Engineer: This site on a bacterial DUF2750 domain-containing protein mixes greasy helical side chains with charged residues and exposed loop backbone. A nanobody has to cover it while compensating for the water it displaces.

The target: MSQSASQAAIFYRDVESSKKVWTIKDSGGFPAPKNRDGIRAMPFWSSKSRAEIIIKTVKAYKGFEPVELDLNTFYNYWLKILKSHKQLVGINWSGKKAVGYDIPPEHIINWIDKIRDTKNI

The starting nanobody: DVQLVESGGGLVQAGGSLRLSCAASGFTGSSGYAYWGRQAPGKGREWVSGIFWDDGSTAYASSVKGRFTISRDNAKNTLYLQMNNLKPEDTALYYCARVTFSGTDRYREYWGQGTQVTVSS

Predicted complex (target, then binder):
Amino acid sequence: MSQSASQAAIFYRDVESSKKVWTIKDSGGFPAPKNRDGIRAMPFWSSKSRAEIIIKTVKAYKGFEPVELDLNTFYNYWLKILKSHKQLVGINWSGKKAVGYDIPPEHIINWIDKIRDTKNI
Amino acid sequence: DVQLVESGGGLVQAGGSLRLSCAASGFTGSSGYAYWGRQAPGKGREWVSGIFWDDGSTAYASSVKGRFTISRDNAKNTLYLQMNNLKPEDTALYYCARVTFSGTDRYREYWGQGTQVTVSS
């Protein structure tokens, strides 16, 4: 089993249940740093506590604050913006370097479309 | 000095129409994502409709689809929301927003102060 598949499964399960995601920002706005492949990703977490751990433990994000988003805001606002800029969605980044699985926004858009058709979110 | 100024709100009877405007100043370009949101008393903020400035593609919340039309005028740097067949539940403070990506690692949001729409039965 891969860590990427486990992180993705946790993200999707928790977001489907809570209908919430979290990101972080400071006075300069929402981060979208380049990953190791040189492609920008904006980070999102499936729980507030996951985002708070990053703020507490990662030097680059000290002083940031968590931002809660409902699923409609995530879908209609951030996923569309990231798609238009050809940038990725970082999901559940962890560790002292704040890295993890980065997914094309189209994959998450398609997933939300599916759960809206079957579960009316 | 980035500013977004909404206008066109007011009191209208159910079934009526209003057209909201959002004039932008202080931006050096016209690209990006722009949207209308609303907040009713005692409720959270709700995304209503968005438009990508470059290609004009649009999206709508299900509650307003078929009744509201978002549009833009690139020459005037102005965003519009045509609201038809208004209902009492459309009563809210309506605000516009723009999202830009700076030359740094940040997305920045800019918000207007909002314009009140009140729909009487």

Analyst: All structures and effects here come from computation, not experiment. Numbering is sequential along each chain, and residues are the binder's unless marked as the target's.

Engineer: Is leucine in place of Phe52, with glycine in place of Asp105, bad news for binding?

Analyst: No, predicted binding rises, and this candidate becomes the reference, the design we build on. In CDR2, leucine keeps target Ser84 but loses target Lys80 and Ile81. In CDR3, glycine gives up a salt bridge to target Arg40 but retains the backbone hydrogen bond with target Ala32. Its flexibility may ease that pairing.

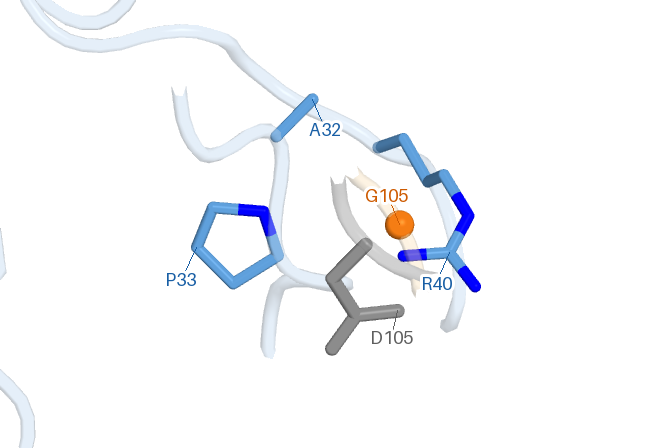
Glycine in place of Asp105 near target Ala32 and Arg40, with old side chains gray, new orange and target residues blue. Only one of the repeated predictions is pictured each time, with dashes for its possible hydrogen bonds; the text follows the consensus of the predictions, so the two can differ.

Engineer: What do leucine in place of Phe101, glutamate in place of Gly105 and arginine in place of Tyr107 do to affinity?

Analyst: They sharply reduce predicted affinity. Leucine trades target Ala32, Arg40 and Gln87 for target Ile81. Positions 105 and 107 keep their backbone bonds, but arginine loses target Ile81, Leu82 and His85. Charge probably suits that largely hydrophobic pocket poorly.

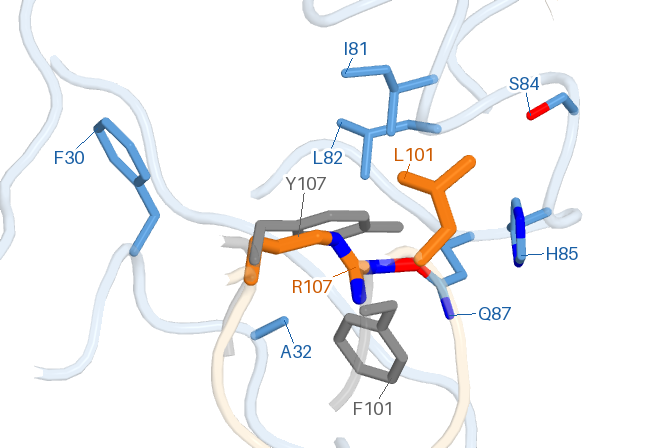
Arginine in place of Tyr107 and leucine in place of Phe101, near target Ile81 and His85.

Engineer: What happens with arginine in place of Tyr33 and alanine in place of Gly105?

Analyst: Computed affinity falls steeply. In CDR1, arginine keeps target Ile81 and adds target Tyr77, while alanine preserves the backbone bond. The contacts don't explain the drop.

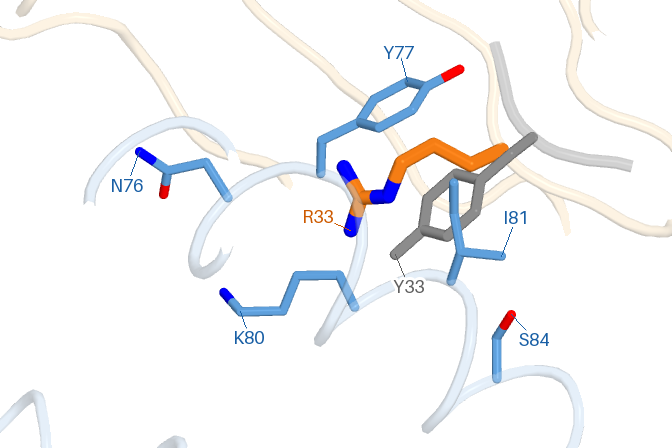
Arginine in place of Tyr33, near target Tyr77 and Ile81.

Engineer: How would binding shift with proline in place of Arg106 and glycine in place of Arg108?

Analyst: It is expected to weaken greatly. Both CDR3 arginines touch target Gly28 in the reference, and Arg106 pairs with target Asp26. The candidate cannot be placed reliably; rigid proline and floppy glycine may distort the loop.

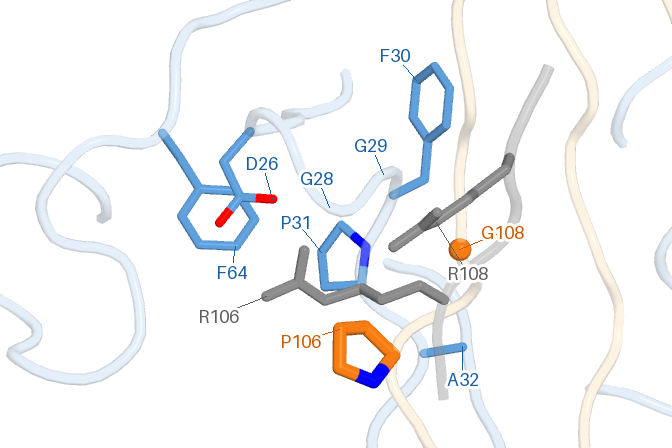
Proline in place of Arg106 and glycine in place of Arg108, with target Asp26 and Gly28.

Engineer: Verdict on lysine in place of Asp54 and tyrosine in place of Arg106?

Analyst: Neutral, as modelled, so the reference stays. Neither residue at CDR2 position 54 makes lasting contact. Tyrosine loses the salt bridge to target Asp26 but lies along target Gly28 to Pro31, perhaps an even trade.

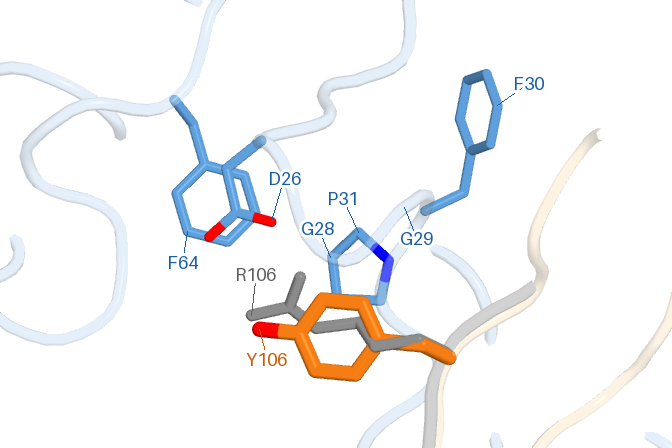
Tyrosine in place of Arg106, near target Asp26 and Pro31.

Engineer: Are tryptophan in place of Tyr33 and alanine in place of Tyr35 enhancing, neutral or detrimental?

Analyst: Neutral in prediction, and neither is kept. Tryptophan extends from target Ile81 to target Tyr77 and Lys80, while alanine still touches target Tyr77. The larger CDR1 ring may offset its shrunken neighbor.

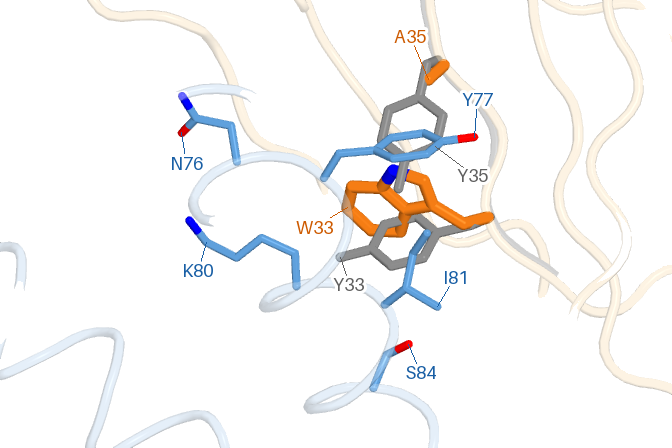
Tryptophan in place of Tyr33 and alanine in place of Tyr35, near target Tyr77.

Engineer: Are threonine in place of Ser31, threonine in place of Val99 and tyrosine in place of Arg106 bad news?

Analyst: No, predicted binding improves, making this the reference. Position 31 has no steady contact, and Tyr106 again trades the salt bridge for loop packing. In CDR3, Thr99 keeps valine's branched shape and packing while adding a hydrogen bond to target Tyr77. That plausibly helps, though no candidate isolates it.

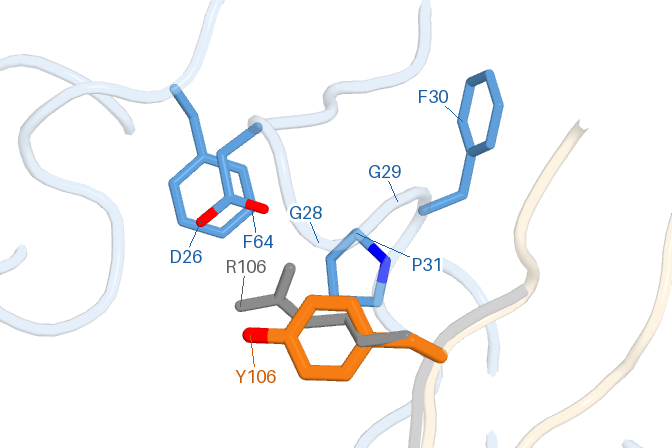
Tyrosine in place of Arg106, beside target Gly28, Gly29 and Pro31.

Engineer: A basic question: what do tryptophan in place of Gly105 and asparagine in place of Tyr106 do?

Analyst: They reduce modelled affinity severely. Tryptophan reaches target Pro31, but asparagine replaces the ring's packing with a hydrogen bond to target Gly28's backbone. Lost coverage or strain from the bulkier neighbor could be responsible.

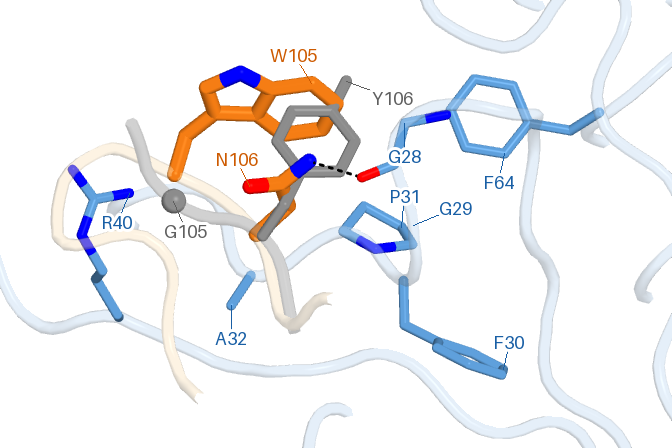
Tryptophan in place of Gly105 and asparagine in place of Tyr106, near target Gly28 and Pro31.

Engineer: What do tyrosine in place of Phe101, aspartate in place of Gly105 and arginine in place of Tyr106 do to affinity?

Analyst: They lower predicted affinity greatly, although Tyr101 hydrogen-bonds to target Arg40 and Arg106 regains target Asp26. Packing slips: position 101 loses target Gln87, Leu52 loses target Lys80, which it touches in this reference, and Ala59 loses target Asn76.

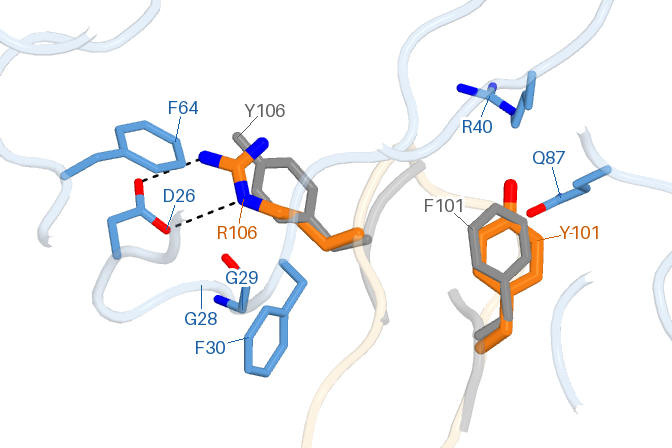
Arginine in place of Tyr106 and tyrosine in place of Phe101, near target Asp26 and Arg40.

Engineer: How would binding shift with phenylalanine in place of both Tyr33 and Tyr107?

Analyst: It is predicted to weaken sharply. The rings keep their packing, but position 33 loses its hydrogen bond to target Asn76's backbone, and 107 its bond to target Gln87. At least one hydroxyl appears important.

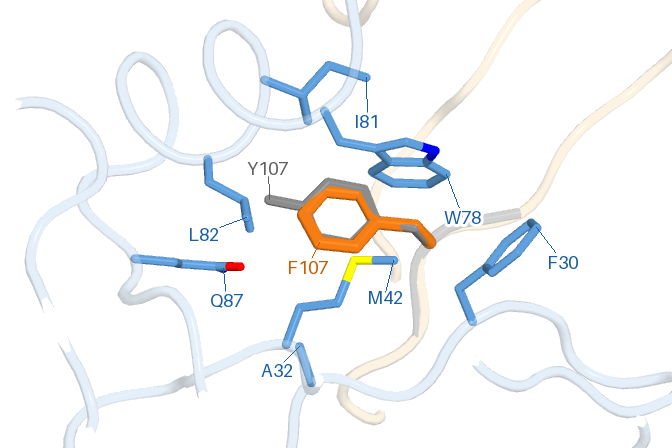
Phenylalanine in place of Tyr107, near target Trp78 and Gln87.

Engineer: Verdict on arginine in place of both Gly103 and Tyr107?

Analyst: Strongly detrimental, as computed, with no dependable bound arrangement. In the reference, Gly103 grazes target Arg40 and Tyr107 nestles against target Trp78 and Leu82. Charge repulsion and lost aromatic packing are both plausible.

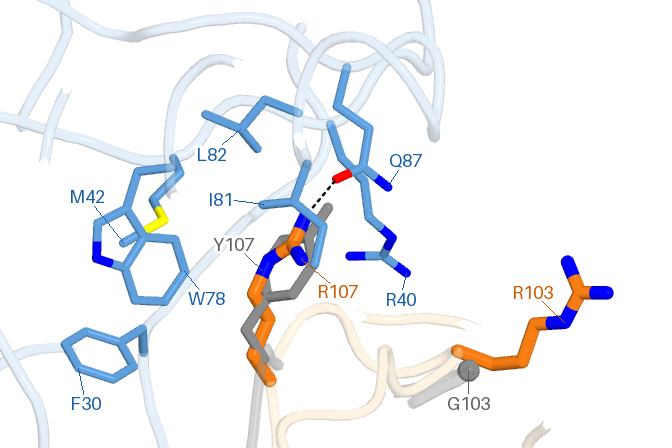
Arginine in place of Gly103 and Tyr107, with target Arg40 and Trp78.

Engineer: Classify leucine in place of Tyr35, isoleucine in place of Gly105 and serine in place of Glu109.

Analyst: Very detrimental in prediction, and the new contacts are uncertain. In the reference, Tyr35 leans on target Tyr77 and CDR3's Glu109 hydrogen-bonds to it. Shorter side chains may loosen that grip, and branched isoleucine may hinder backbone pairing.

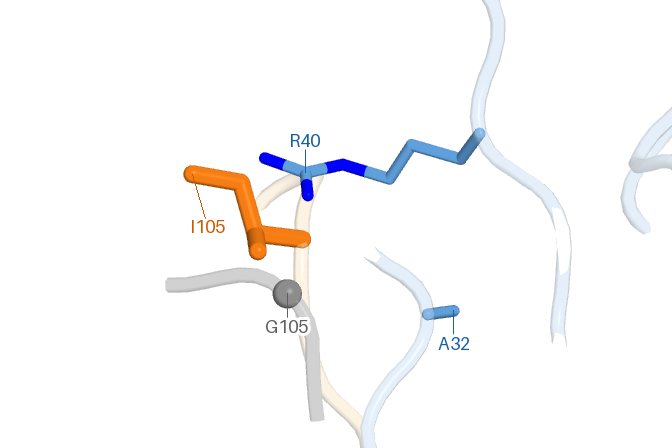
Isoleucine in place of Gly105, overlaid on the reference pose near target Ala32 and Arg40.

Engineer: Are tyrosine in place of Phe101 and aspartate in place of Gly105 bad news with Tyr106 retained?

Analyst: Yes, predicted binding suffers badly. Tyr101 adds hydrogen bonds to target Arg40 and Gln87, and Asp105 forms a salt bridge with target Arg40, so the contacts don't explain it. Stripping water from these groups may cost more than the bonds repay.

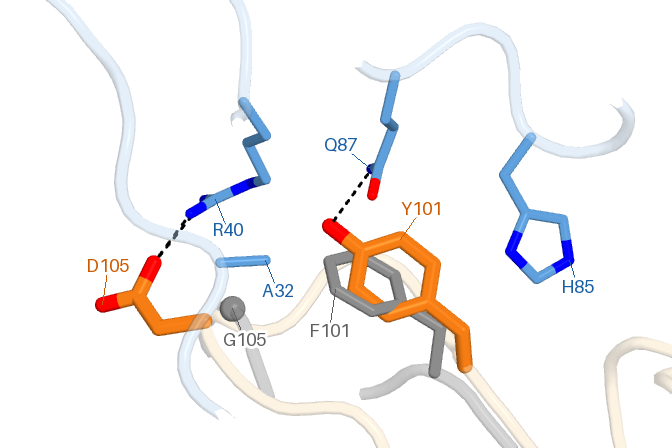
Tyrosine in place of Phe101 and aspartate in place of Gly105, near target Arg40 and Gln87.

Engineer: Put simply, what do leucine in place of Gly32 and valine in place of Thr100 do to affinity?

Analyst: They raise computed affinity, giving a new reference. In CDR1, leucine reaches target Ile81 and His85 where glycine has no steady contact, probably burying more hydrophobic surface. Position 100 stays off the target but could shape CDR3. Asp54 gains a hydrogen bond to target Ser84, and Tyr107's side-chain bond moves from target Gln87 to target His85.

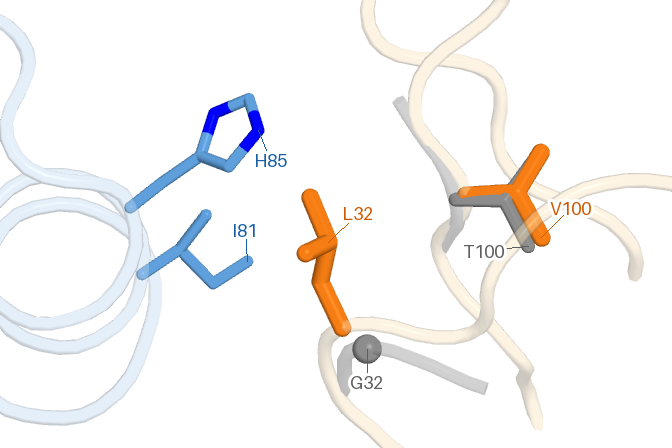
Leucine in place of Gly32 and valine in place of Thr100, with target Ile81 and His85.

Engineer: What do phenylalanine in place of Leu52 and arginine in place of Tyr106 do?

Analyst: They lower predicted affinity. Phenylalanine adds target Ile81 and arginine recovers target Asp26, but Tyr33 and Asp54 lose their hydrogen bonds to target Asn76 and Ser84. The binder may sit less well against the helix.

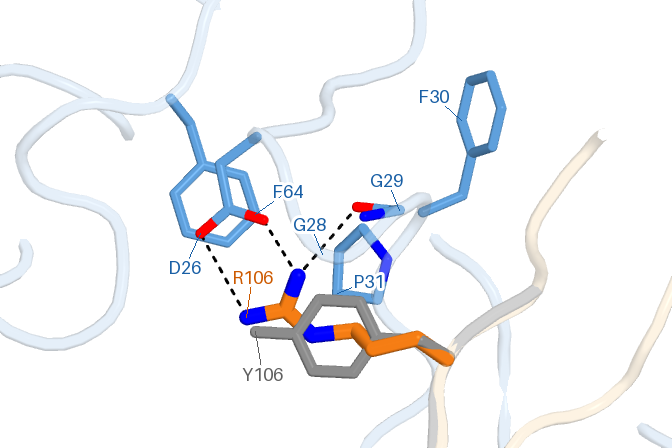
Arginine in place of Tyr106, near target Asp26 and Phe64.

Engineer: Which design comes out best?

Analyst: The one carrying Thr31, Leu32, Leu52, Thr99, Val100, Gly105 and Tyr106. It is predicted to bind far better than the start, with a confidently modelled interface.

Its sequence: DVQLVESGGGLVQAGGSLRLSCAASGFTGSTLYAYWGRQAPGKGREWVSGILWDDGSTAYASSVKGRFTISRDNAKNTLYLQMNNLKPEDTALYYCARTVFSGTGYYREYWGQGTQVTVSS

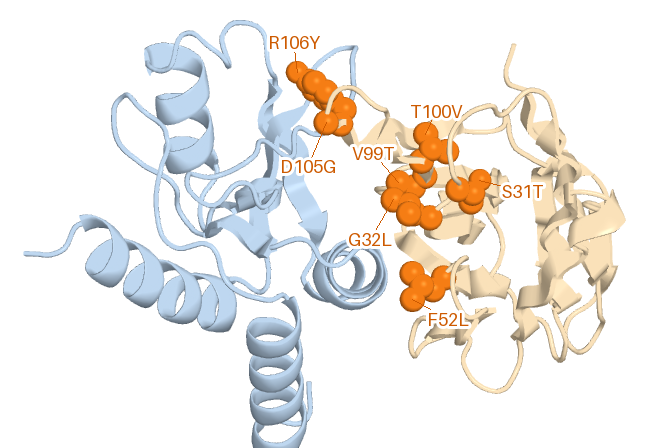
The final complex, target pale blue and binder pale orange, with mutated side chains as orange spheres.

Engineer: So what does this target want?

Analyst: Against the target's helix, the predictions favor hydrophobic packing edged with hydrogen bonds: leucines at 32 and 52, an aromatic at 33, and Thr99 and Glu109 bonding to target Tyr77. In CDR3, they favor Phe101, flexible Gly105, a broad side chain such as Tyr106, and Tyr107 in the pocket, with the backbones of 105 and 107 pairing with target Ala32 and Phe30.

They disfavor replacing Gly105 or Tyr107, putting arginine at 33, and chasing polar bonds to target Arg40 or Asp26. Because the mutations come in groups, each single-position preference remains an inference.